The target is a bacterial 4Fe-4S ferredoxin, the delta subunit of 2-oxoglutarate ferredoxin oxidoreductase.

Here is its sequence: MKGTAAQATGRIEIDFERCKACELCVPACPKTCIEMGKGINRQGYAAAVFARPGDCTGCAICAEFCPDVCIRVWR

And here is the nanobody we start from: QWQLVESGGGLVQAGGSLRLSCTASGFTSSIYAMGWYRQTAGNEREWVAFIFDDGRIYYADSVKGRFTISRDNAKNTVYLQMNSLKPEDTAVYYCAAYDLYERRLSWGQGTPVTVSS

Folding the sequences together gives this model.
């Protein structure tokens, strides 16, 4: 039985209503997991979405770049 | 103690140019990304430009084609060349850097830029 390197599949949760669409989380993600969405929140912003969850490693860089503290990260 | 030090701000006429610089000191490792935010009175802070350690560069739509970011990794210094300046570019410009060891985005104190018409 070959050993499988344990790489936890990370995930994030973006608070749809707190996001103000600054877009910086998109380039901040080294795995390009995040896109700006088409849904408009109550503040009138097109919030970011977790578009490619299978590629996330849980590095939390996106959360650090978010000025509105909209992103929670699990690893 | 590490810190970020901005310079190059000032007063300039519309159509003119300024070059901002920011040096990160006291960091113990390579910085993943360096860049700039700006804030006008009464408004939220907005990002302007970022350069990442792999050379990727991103600009906000409002500055594309006018501003150029560059980085000297040996000096942990980022530069923002601002050309064709408009009164709407008037703001306090903040340097920001993300250090992978500290896993934190850090900010400078800001350097004011005023563009008169």
């Amino acid at each position: 039985m070959k050993g499988t390197a344990a790489q936890a599949t990370g995930r994030i949760e973006i608070d749809f209503e707190r996001c103000k669409a600054c877009e910086l989380c998109v380039p901040a993600c080294p795995k390009t997991c995040i896109e700006m969405g088409k849904g408009i929140n109550r503040q009138g912003y097109a919030a970011a979405v977790f578009a490619r969850p299978g590629d996330c490693t849980g590095c939390a860089i996106c959360a650090e770049f978010c000025p509105d503290v909209c992103i929670r990260v699990w690893r | 103690q590490w810190q970020l030090v901005e310079s190059g701000g000032g007063l300039v006429q519309a159509g003119g140019s300024l070059r901002l610089s920011c040096t990160a000191s006291g960091f113990t490792s390579s910085i993943y990304a360096m860049g700039w935010y700006r804030q006008t009175a009464g408004n939220e802070r907005e990002w302007v430009a970022f350069i990442f350690d792999d050379g990727r560069i991103y600009y906000a739509d409002s500055v594309k084609g006018r501003f150029t970011i560059s980085r000297d990794n040996a000096k942990n210094t980022v530069y923002l060349q601002m050309n064709s300046l408009k009164p709407e570019d008037t703001a306090v410009y903040y340097c920001a850097a993300y250090d992978l060891y500290e896993r934190r985005l850090s900010w400078g104190q800001g350097t004011p830029v005023t563009v008169s018409s």

Every structure and outcome that follows is a computed prediction, and none has been tested by experiment.

Our first trial makes two mutations in the nanobody, R56->K and Y98->H, with residues numbered sequentially along each chain. R56, in CDR2, hydrogen bonds to the backbone of target P27, while Y98, in CDR3, lies against target I61, E64 and F65. Predicted affinity falls, so the starting design remains the parent sequence. The variant has no reliable placement on the target. Histidine may cover those residues less well than tyrosine, but either mutation could be responsible.

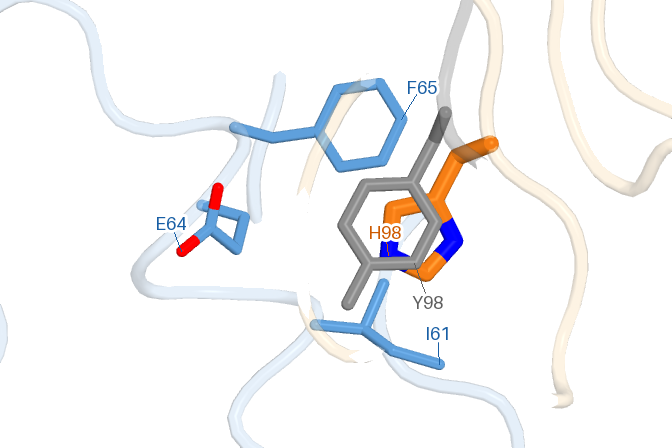
Y98->H is shown beside target I61, E64 and F65, with the old side chain in gray, the new one in orange and target residues in blue. Only one of the repeated predictions is pictured each time, with dashes for its possible hydrogen bonds; some don't hold up in repeat predictions, and the text doesn't count them.

Next comes L105->F in CDR3, where the leucine touches target F65. The calculation favors it, and F105 enters the parent sequence. The new ring also meets F65, and probably offers that aromatic neighbor a broader surface. Elsewhere on the binder, Y58 picks up target E23 and L24, Y32 loses target I61, and R56 gives up its hydrogen bond, so the gain may not be purely local.

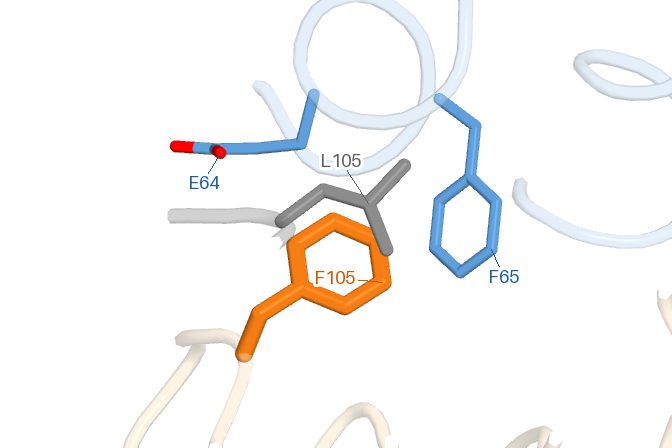
L105->F is shown with target E64 and F65.

The third trial pairs Y32->L in CDR1 with F52->N in CDR2. Y32 now hydrogen bonds to the backbone of target P27 and touches A28, and F52 rests on target L24, P27 and F65. This variant is expected to be a much weaker binder. Its position on the target is uncertain, but removing two rings from a largely nonpolar patch is a plausible cause.

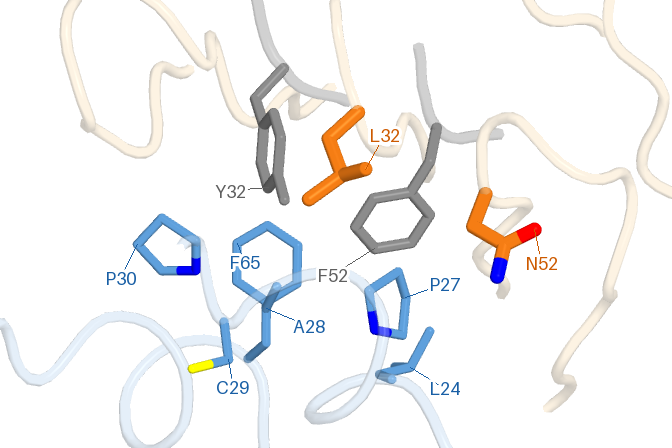
Y32->L and F52->N appear among target L24, P27, A28, C29, P30 and F65.

Now take Y98->A alone, removing the ring that covers target I61, E64 and F65. The mutation is predicted to destabilize the complex. The nanobody docks differently, with the alanine reaching only F65, which suggests that the tyrosine helps hold the binder in its orientation.

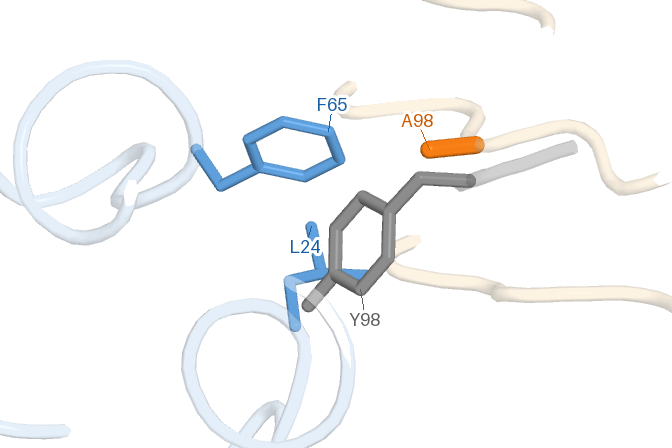
Y98->A is shown near target L24 and F65, with the old binder laid onto the new pose.

In the fifth trial, Y98->L comes with L100->I. Both sit in CDR3, where Y98 spans target I61, E64 and F65, and L100 just grazes I61. The pair is disfavored by the calculation. No trustworthy docking emerges. A nonpolar side chain alone may not replace the flat ring at 98, though we cannot separate that from the change at 100.

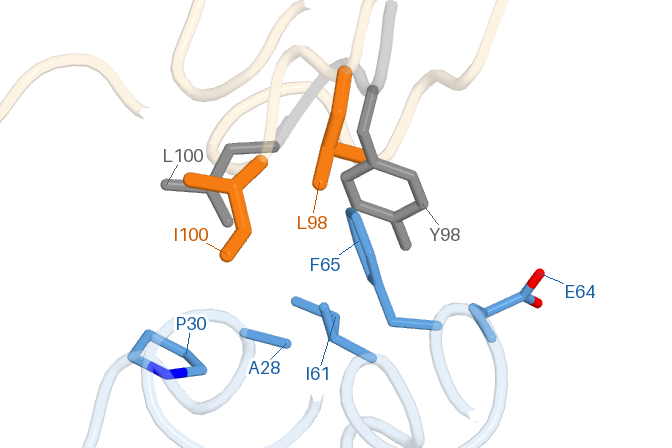
Y98->L and L100->I are overlaid on the parent's pose near target A28, P30, I61, E64 and F65.

Further along CDR3, R103->T changes an arginine that leans on target C59. Predicted affinity falls sharply. The new contacts cannot be read with confidence, but a short, branched threonine probably lacks the reach of arginine.

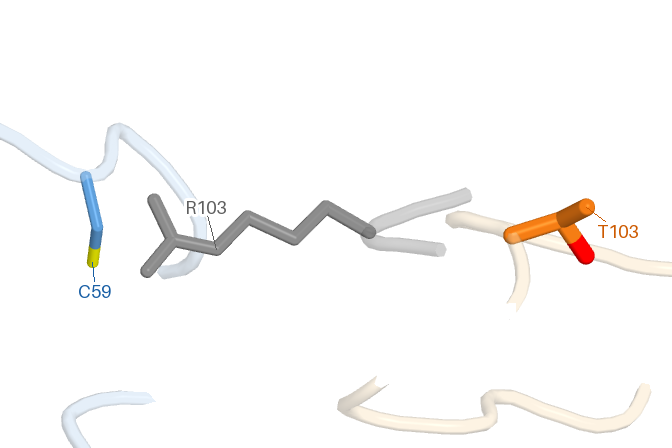
R103->T is overlaid on the parent's pose beside target C59.

We return to the tyrosine over target I61, E64 and F65 with Y98->D. The calculation strongly disfavors this one, and leaves the binding arrangement unresolved. Aspartate costs more than alanine does, perhaps because it both removes the ring and brings a negative charge toward target E64 and its nonpolar neighbors.

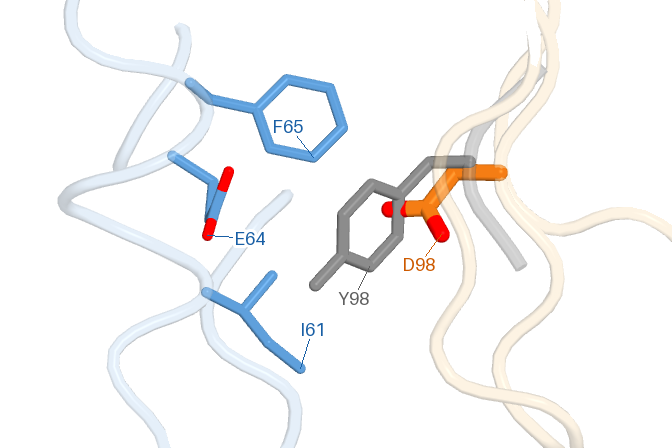
Y98->D is overlaid on the parent's pose with target I61, E64 and F65.

The eighth trial, R103->M, again replaces the arginine next to target C59. We get what is expected to be a weaker binder, though the loss is smaller than with threonine. Methionine keeps C59 and also touches target I61. Length seems to help here, yet the added contact does not explain the drop, so arginine's polar, charged tip may matter too.

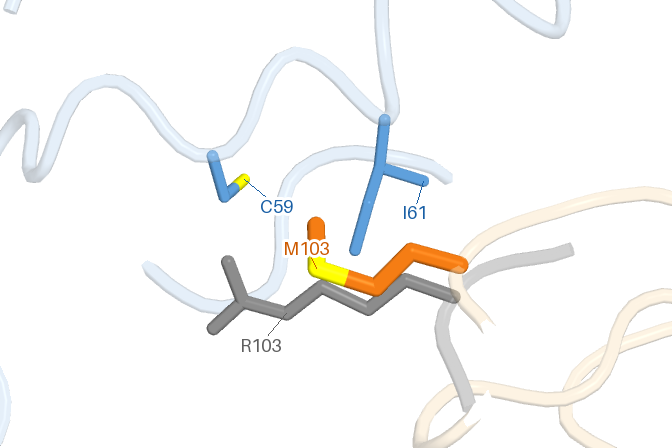
R103->M is shown with target C59 and I61.

With the parent sequence still carrying only L105->F, we try L100->Y, at the CDR3 leucine that only brushes target I61. Predicted affinity rises, and Y100 is carried forward. The tyrosine settles against both I61 and P30 of the target. Its larger ring likely reaches nonpolar surface that leucine leaves uncovered, and proline is often a good partner for an aromatic face.

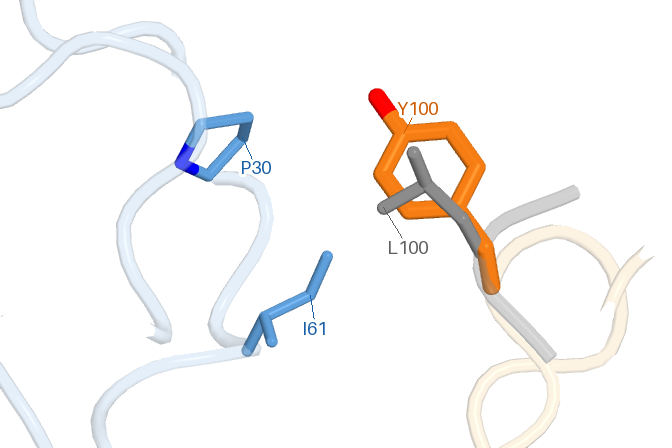
L100->Y is shown with target P30 and I61.

The tenth trial combines Y58->R in CDR2 with E102->R in CDR3. Y58 lies along target E23, L24 and P27, whereas E102 has no lasting contact with the target. Together they are predicted to stabilize the complex, and both join the parent sequence. R58 keeps the same neighbors and adds a salt bridge to E23 and a hydrogen bond to its backbone. R102 still finds no steady partner, and binder Y32 loses its hydrogen bond to target P27. The pairing with E23 is an attractive explanation, but neither mutation is tried alone, and the shift in overall charge could contribute.

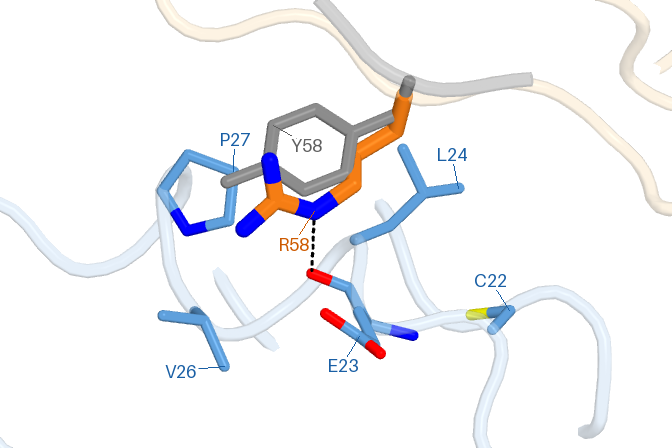
Y58->R appears beside target C22, E23, L24, V26 and P27.

Next, Y98->R and F105->G change two CDR3 rings. Both touch target E64 and F65, and Y98 also reaches I61. The result is expected to be a far weaker binder, with no dependable docking. Arginine could in principle pair with E64, but any such benefit is apparently outweighed when both rings leave F65.

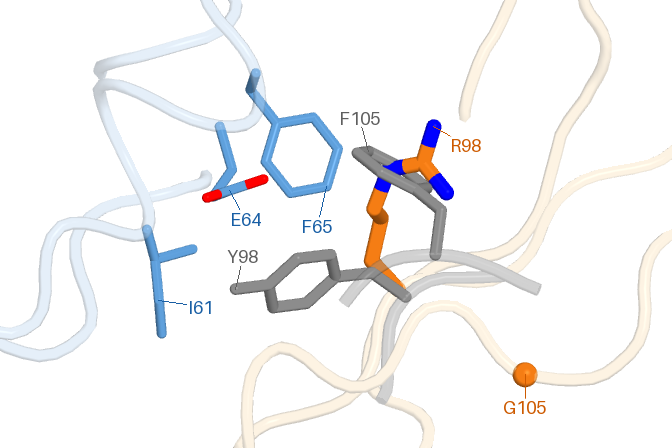
Y98->R and F105->G are overlaid on the parent's pose near target I61, E64 and F65.

The twelfth trial makes Y32->F and Y98->M. In the current parent sequence, Y32 hydrogen bonds to the backbone of target A28 and contacts A28 and I61, while Y98 sits on target I61, E64 and F65. Predicted affinity drops steeply, and the geometry of the complex is in doubt. Phenylalanine lacks the hydroxyl and methionine lacks the ring, and either loss might account for it.

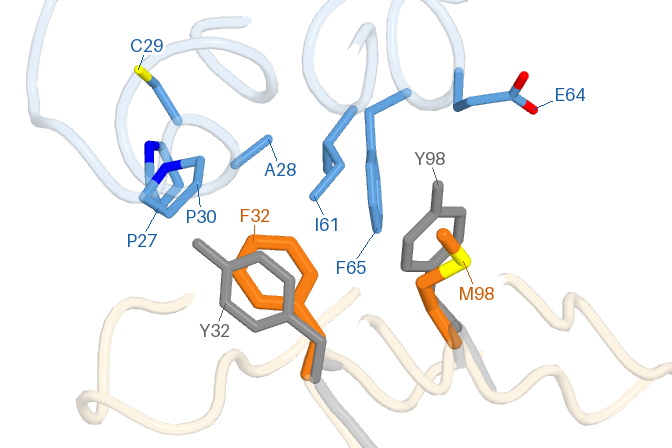
Y32->F and Y98->M are overlaid on the parent's pose among target P27, A28, P30, I61, E64 and F65.

Now consider R56->Y with F105->L. In CDR2, R56 rests against target P27, and in CDR3, F105 meets target E64 and F65. This combination is strongly disfavored by the calculation, which cannot place the binder reliably. Returning to leucine undoes the mutation favored in the second trial, so it probably contributes. The share due to Y56 is unknown.

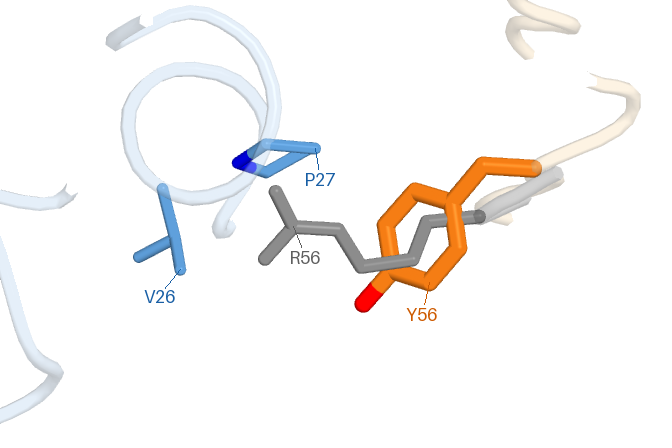
R56->Y is shown with target V26 and P27.

The fourteenth trial introduces F50->D in CDR2 and Y98->E in CDR3. F50 touches target L24 and F65, and Y98 touches target I61, E64 and F65. The pair is predicted to destabilize the complex severely. We have no firm structure to inspect, but two carboxylates would be costly to bury around F65, and target E64 may repel them.

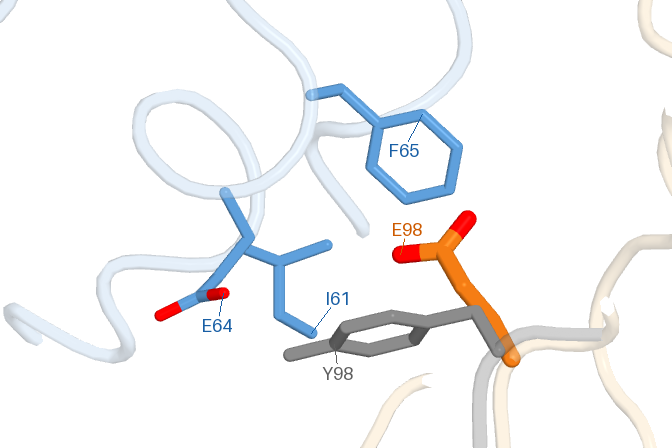
Y98->E is overlaid on the parent's pose beside target I61, E64 and F65.

Then we have F52->L alone, at the CDR2 ring that contacts target L24, P27, A28 and F65. There is a large fall in predicted affinity, and the docking becomes uncertain. Since leucine is also hydrophobic, the size and flat shape of phenylalanine seem to be what this site needs. That would also fit the earlier trial containing F52->N.

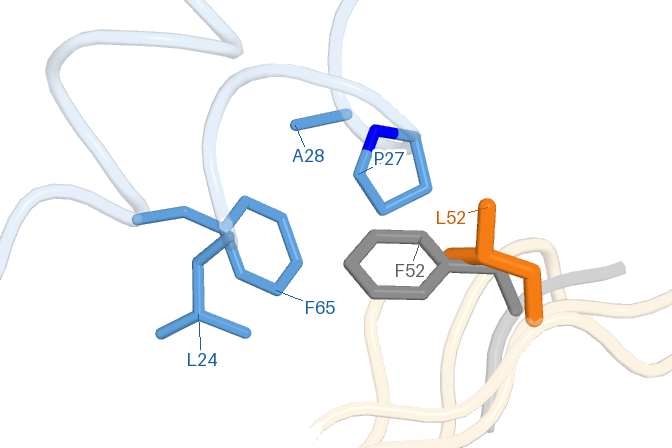
F52->L is overlaid on the parent's pose among target L24, P27, A28 and F65.

The sixteenth trial is F105->S, at the CDR3 ring beside target E64 and F65. The calculation disfavors it heavily. Serine makes no persistent contact with the target. Taken with leucine and glycine, this suggests that position 105 needs a large nonpolar surface to engage F65.

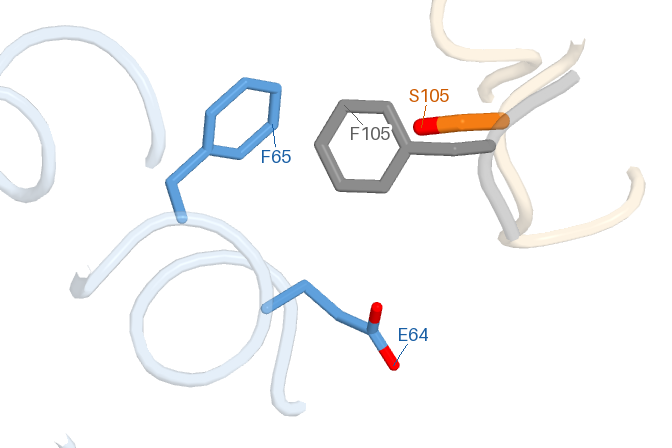
F105->S is shown with target E64 and F65.

In the seventeenth trial, Y32->W accompanies Y100->H. Y32 hydrogen bonds to the backbone of target A28 and touches A28 and I61, and Y100 lies on target P30 and I61. This variant is expected to be a much weaker binder. W32 contacts A28 and P30 but has neither the hydrogen bond nor I61, while H100 loses P30 and scarcely reaches I61. Both new residues are aromatic, so the particular fit of tyrosine appears to matter at one position or both.

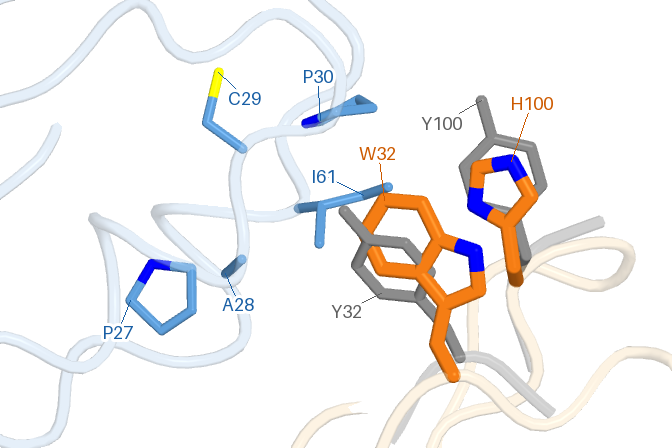
Y32->W and Y100->H appear with target P27, A28, C29, P30 and I61.

The best design overall is therefore the parent sequence from the tenth trial, carrying Y58->R, L100->Y, E102->R and L105->F. It is expected to be a much stronger binder than the starting nanobody, and its interface is predicted with confidence.

Here is its sequence: QWQLVESGGGLVQAGGSLRLSCTASGFTSSIYAMGWYRQTAGNEREWVAFIFDDGRIRYADSVKGRFTISRDNAKNTVYLQMNSLKPEDTAVYYCAAYDYYRRRFSWGQGTPVTVSS

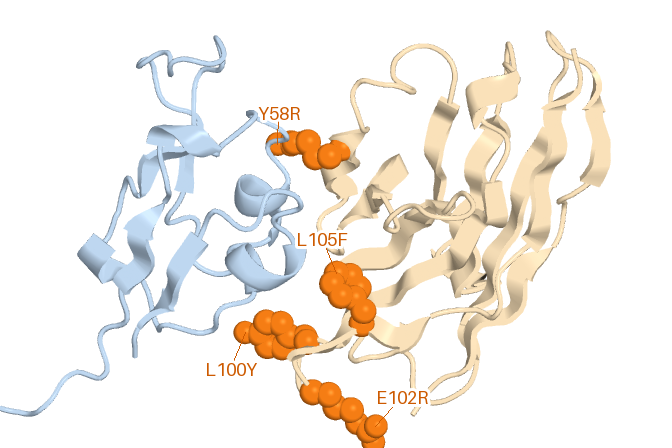
The whole final complex is shown with the target in pale blue, the binder in pale orange and the side chains that differ from the start as orange spheres.

So what does this target want from a binder? The predictions favor aromatic rings gathered around target F65 and the nearby L24, P27 and I61. Single mutations support phenylalanine at binder positions 52 and 105, tyrosine at 98, and tyrosine at 100, which extends the contact to target P30. Binder A33, W47 and F50 complete this nonpolar surface, and Y32 hydrogen bonds to the backbone of target A28, although none of these is tested alone.

Around that core, the predictions favor long, positively charged side chains. In the final model, binder R58 pairs with target E23, and binder R103 hydrogen bonds to the backbone of target C59 while touching I61. Arginine at 103 is preferred over both replacements tried, whereas the support for R58 comes only together with R102. What the predictions advise against is shrinking the core rings, even to leucine, shortening the side chain at 103, or putting acidic or small polar residues against target E64 and F65.